Side-chain changes in a minibinder against a Tubby C-terminal domain-containing protein

The starting design is a 68-residue minibinder that lays two helices and an N-terminal loop against its target, a Tubby C-terminal domain-containing protein from Alteribacter.

Target sequence: MYYEYTSPLIRYSAKAVPIEGEHGTCGYLNLFYETGRQKWLARASRFLCTNAEVRVGTVCVRIVQEPFIDTWPKKTWHVEVNGEERGIVRSSLKRKQCCFEIEWDGETFEMVDRSRGTQTDLVKKQEEAALASFTRGASGLAKKQQITIHNSKPIQSEVIFGIYHLFSLHFTRKLG

Starting binder: DLLERFPNGEAFQRVLERFLPRFDRAYERFRRERGEAAGETAEEAAAEEAFLERQSELFYRELERAAQ

Binder residues L16, F19, L20 and F23 in helix 1 and L52, Q55, S56 and F59 in helix 2 surround the target's helical W40. Acidic binder residues pair with target R37, K39, R43 and R46, while the binder's loop rests on target F47. All structures and binding effects here are computed predictions, not measurements. Each trial mutates the template, meaning the best binder so far.

1. What does L52→E/Y60→W do in helix 2? Predicted affinity decreases sharply. Binder L52 lies against target W40 and R43, while Y60 only grazes target A44. The variant cannot be placed reliably, perhaps because a carboxylate is a poor cover for a tryptophan ring.

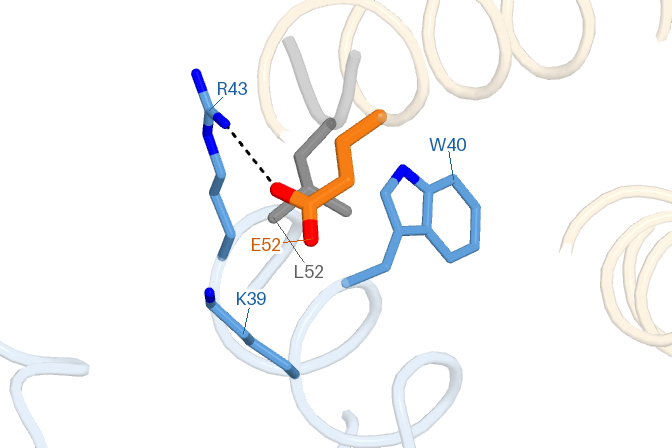
Binder L52→E is shown near target K39, W40 and R43, with the old side chain gray, the new one orange and target residues blue. Each close-up shows one of several predicted models, with close polar atoms joined by dashes; the text follows the consensus of the predictions, so the two can differ.

2. How does L3→H/F23→D fare? It scores far below the template. Loop residue L3 normally touches target F47, and F23 in helix 1 covers target G36, R37 and W40. No dependable binding mode emerges, plausibly because both hydrophobic side chains become polar.

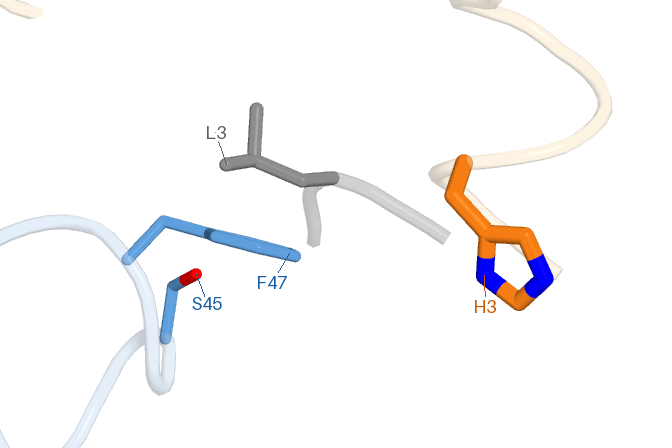
Binder L3→H, overlaid on the earlier pose, appears with target S45 and F47.

3. What follows from L2→F/D24→E? The variant is predicted to bind much more weakly. Loop residue L2 has no stable partner, whereas D24 in helix 1 forms a salt bridge with target R37. Glutamate keeps the charge, and the new pose is uncertain, so the contacts leave this loss unexplained.

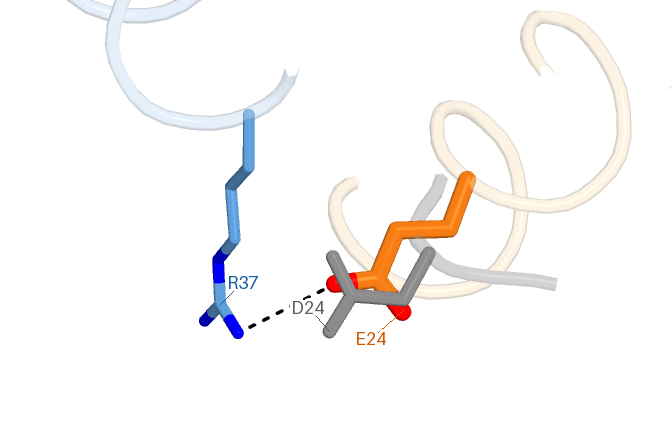
Binder D24→E is drawn beside target R37.

4. What happens with E4→L/E48→K? Predicted affinity is far lower. The mutations remove the acids that link the binder's loop to target R46 and helix 2 to target K39, and no clear pose remains. Poorer charge matching with this basic surface is a likely cause.

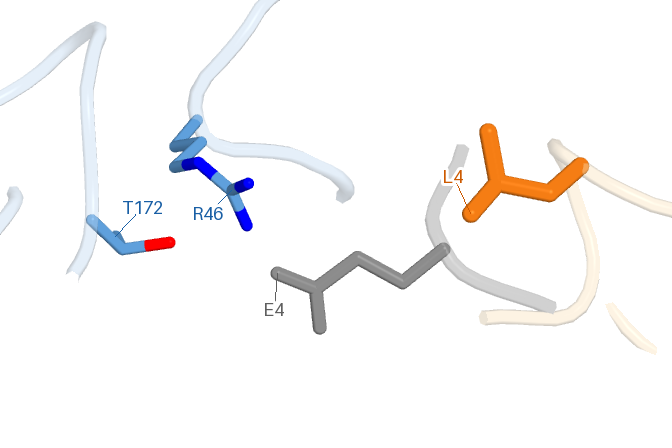
Binder E4→L, laid onto the earlier pose, appears with target R46 and T172.

5. How does L3→F/L52→F compare? Predicted affinity increases, and this variant becomes the template. In the loop, F3 keeps the contact with target F47 and reaches target L93. In helix 2, F52 meets target K39 as well as W40 and R43. The broader rings seem to outweigh a lost contact between binder F12 and target W72, though neither can be credited alone.

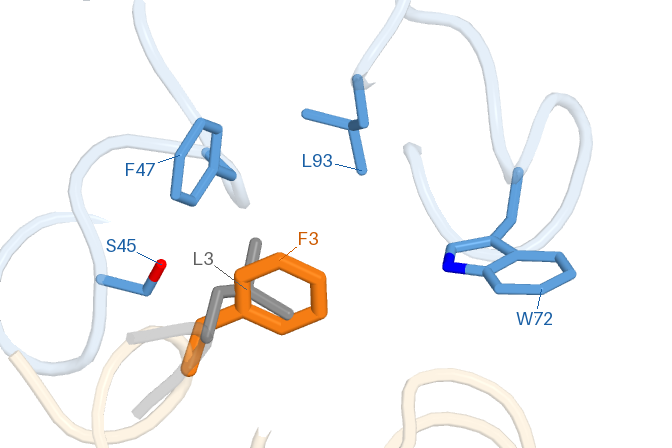
Binder L3→F is shown with target S45, F47, W72 and L93.

6. What does L20→A/F23→M do in helix 1? It underperforms heavily in silico. Both original side chains press against target R37 and W40. The variant lacks a trustworthy pose, suggesting that a short alanine and a flexible methionine fill this space poorly.

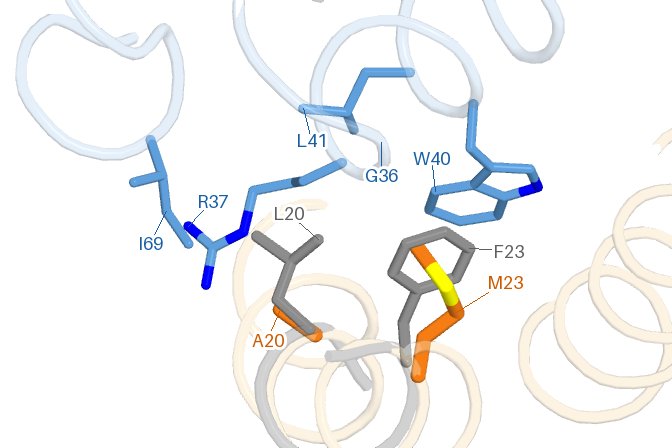
Binder L20→A/F23→M is overlaid on the earlier pose near target G36, R37 and W40.

7. What about F52→K/Q55→I in helix 2? Predicted affinity decreases greatly. Both template residues flank target W40, and the variant's placement is unresolved. Lysine gives up an aromatic face and may be repelled by target K39 and R43.

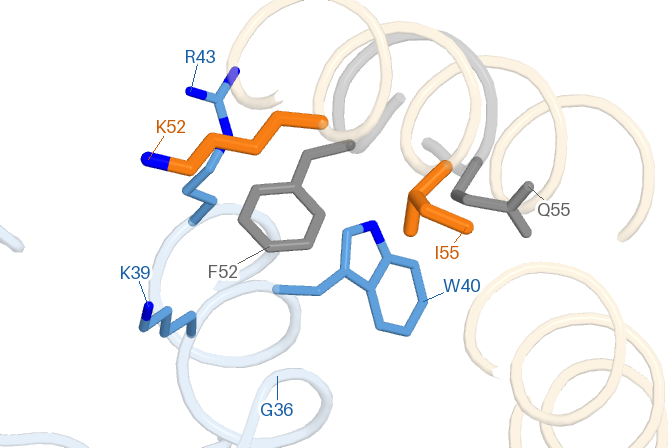
Binder F52→K/Q55→I is superimposed on the earlier pose beside target K39, W40 and R43.

8. Where does E48→R/E49→I leave the design? Predicted affinity is about the same, so the template stays. In helix 2, R48 loses the salt bridge to target K39, and I49 replaces the bridge to target R43 with packing. Binder D1 also loses its bridge to target R46, while the F52 backbone gains a hydrogen bond to target W40. The helix 2 bridges appear replaceable.

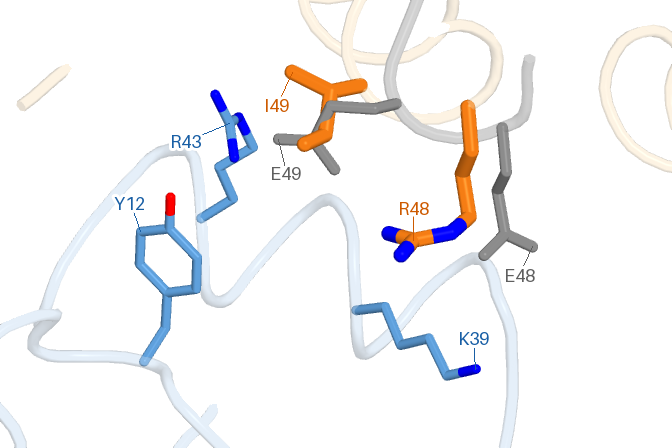
Binder E48→R/E49→I is drawn with target Y12, K39 and R43.

9. What comes of F23→W/F52→W, one in each helix? The variant scores far below the template. The two phenylalanines both adjoin target W40, and their replacement leaves no convincing pose. One or both tryptophans may be too bulky.

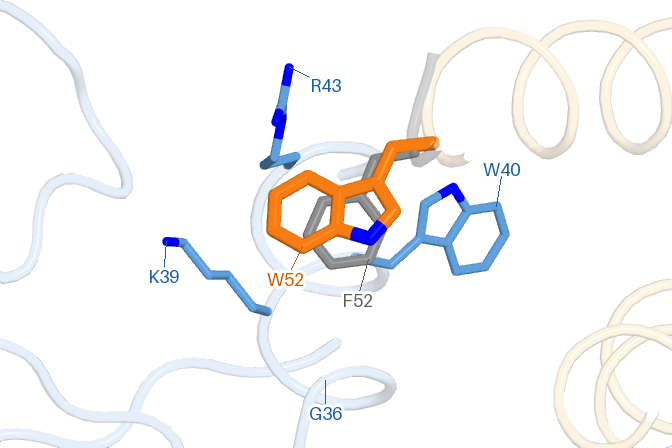
Binder F52→W appears with target G36, K39, W40 and R43.

10. How does E10→S/Q13→N in helix 1 fare? It is predicted to bind more tightly and becomes the template. Binder E10 has no lasting contact, but S10 touches target W72. N13 retains glutamine's contact with target I69, hydrogen-bonds to that residue's backbone and also meets target W72. Elsewhere, binder E49 adds packing against target R43. The shorter polar side chains may let the helix fit more closely.

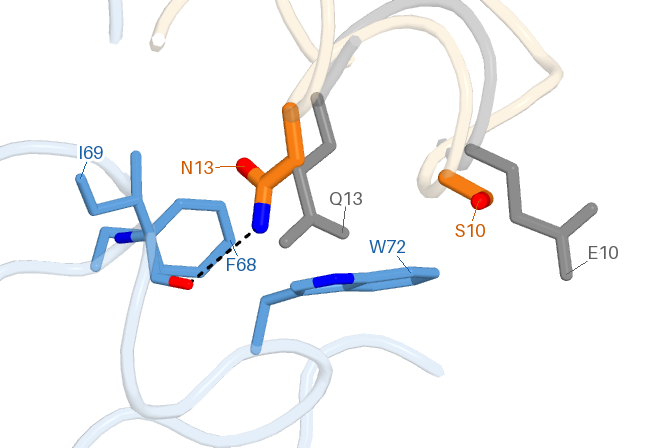
Binder E10→S/Q13→N is shown near target F68, I69 and W72.

11. What does E49→D/S56→V do in helix 2? Predicted affinity is much lower. D49 preserves the contacts with target R43. V56 touches target W40, R43 and A44 but lacks serine's hydroxyl for hydrogen bonding to the tryptophan. That loss may matter, as may the binder loop's lost hydrogen bonds to the backbone of target A44 and R46.

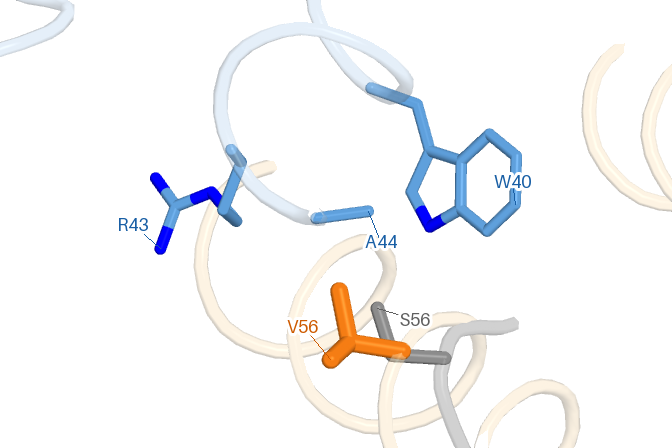
Binder S56→V is drawn with target W40, R43 and A44.

12. What happens when F3→L/F52→L restores the starting leucines? Predicted affinity decreases. L3 no longer reaches target L93, L52 misses target K39, and binder D1 and L2 lose hydrogen bonds to the target backbone. This supports the phenylalanines as a pair, again without separating them.

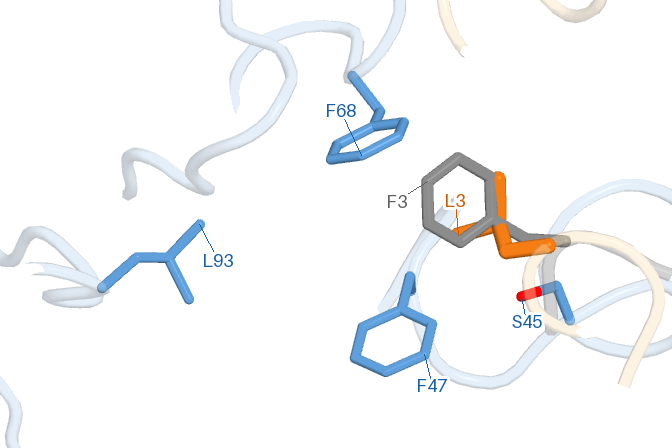
Binder F3→L appears with target S45, F47, F68 and L93.

13. How does L20→Y/Y27→L in helix 1 compare? It scores below the template. L27 still meets target G36, but Y20 keeps only target R37 and leaves W40. Binder S10 and N13 also lose target W72, so the helix may sit differently.

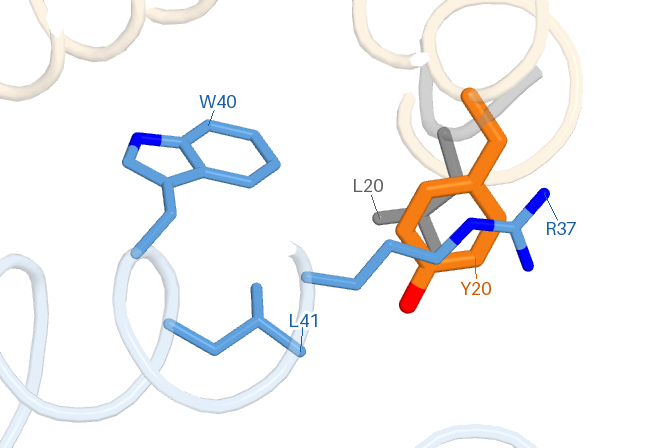
Binder L20→Y is shown beside target R37, W40 and L41.

14. What follows from G9→D/F12→A, early in helix 1? The variant underperforms in silico. Position 9 just brushes target W72 either way, while A12 loses phenylalanine's contact with target L48. Binder F6 takes up that partner and F3 gains contacts, but apparently not enough, as D1 also loses hydrogen bonds to target S45 and R46.

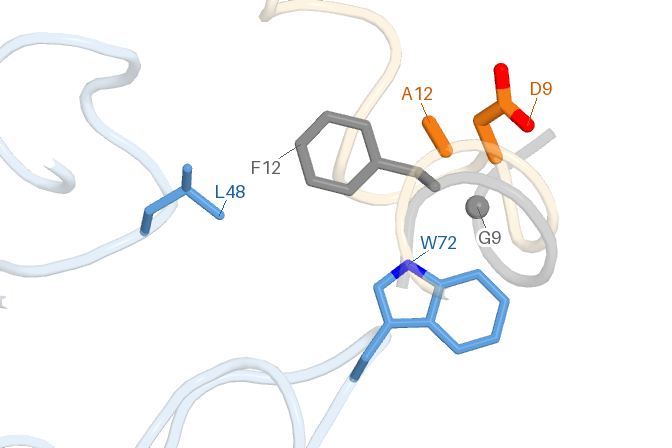
Binder G9→D/F12→A is drawn with target L48 and W72.

15. What about E4→M/E48→W? It is predicted to bind far more weakly. In the loop, M4 stays against target F47 but cannot form a salt bridge with target R46, and binder D1 loses its hydrogen bonds. W48 in helix 2 gives up only a marginal contact with target K39, making the loop the likelier cause.

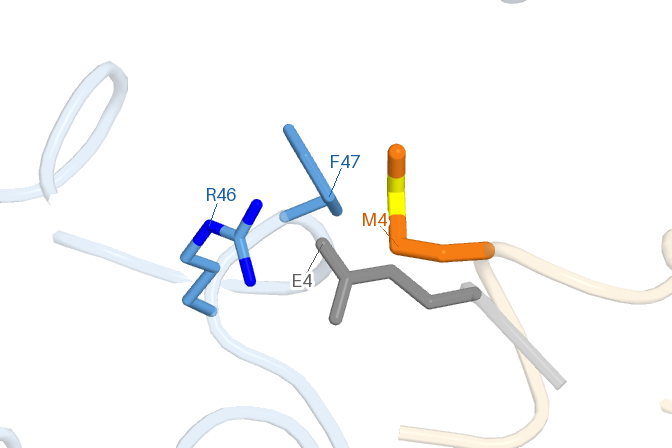
Binder E4→M appears beside target R46 and F47.

16. What does D1→Y/F19→I do? Predicted affinity decreases steeply. At the loop's tip, D1 engages target S45, R46 and F47, whereas Y1 finds no consistent partner. In helix 1, I19 still touches target W40, but L16 no longer does. New contacts, including a hydrogen bond from binder Y60 to the backbone of target A44, seem unable to replace the loop's polar network.

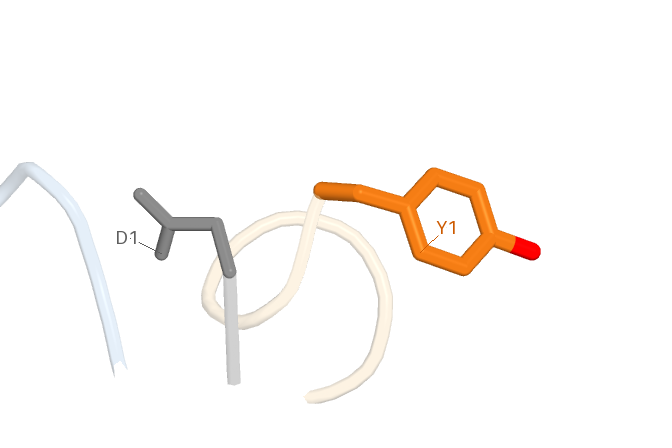
Binder D1→Y is shown with the old binder laid onto the new pose and no target residue close enough to draw.

17. How does E4→Q/F59→L fare? It scores far below the template. L59 in helix 2 still contacts target W40, but Q4 in the loop leaves target F47 and only skims R46. Binder F3 and S10 also lose target L93 and W72, respectively. Every replacement of E4 accompanies a large predicted loss, suggesting its charge matters, though none is tested alone.

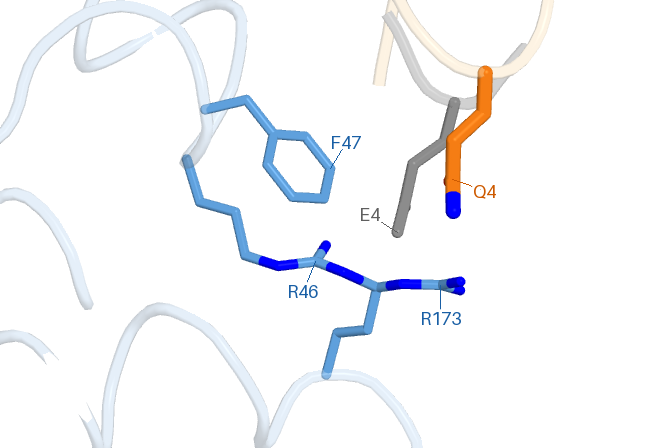
Binder E4→Q is drawn with target R46, F47 and R173.

The best design is the template from trial 10, which carries L3→F/E10→S/Q13→N/L52→F. Its interface is confidently modelled, and its predicted affinity is far higher than the starting design's.

Final binder: DLFERFPNGSAFNRVLERFLPRFDRAYERFRRERGEAAGETAEEAAAEEAFFERQSELFYRELERAAQ

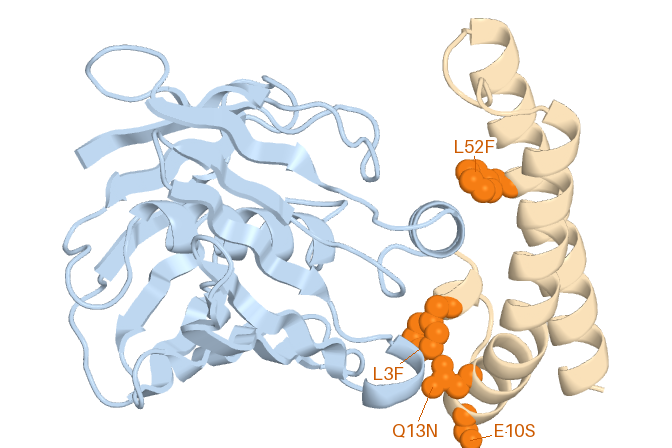
The final complex shows the target in pale blue and the binder in pale orange, with side chains that differ from the start as orange spheres.

The predictions favor a snug, mostly hydrophobic collar around target W40, built from binder L16, F19, L20, F23, F52 and F59, with Q55 alongside and S56 supplying a hydrogen bond. In the binder's loop, they favor acids at positions 1 and 4 for target R46, and phenylalanine at 3 for target F47, F68 and L93. Short polar residues at binder positions 10 and 13 suit target I69 and W72. Binder D24 is best kept opposite target R37, while positions 48 and 49 tolerate some change. Because mutations come in pairs, each preference is an inference. On that basis, the binder changes to avoid are charges or tryptophans at 23 and 52, shrinking F12, resizing L20, removing the S56 hydroxyl and neutralizing the loop's acids.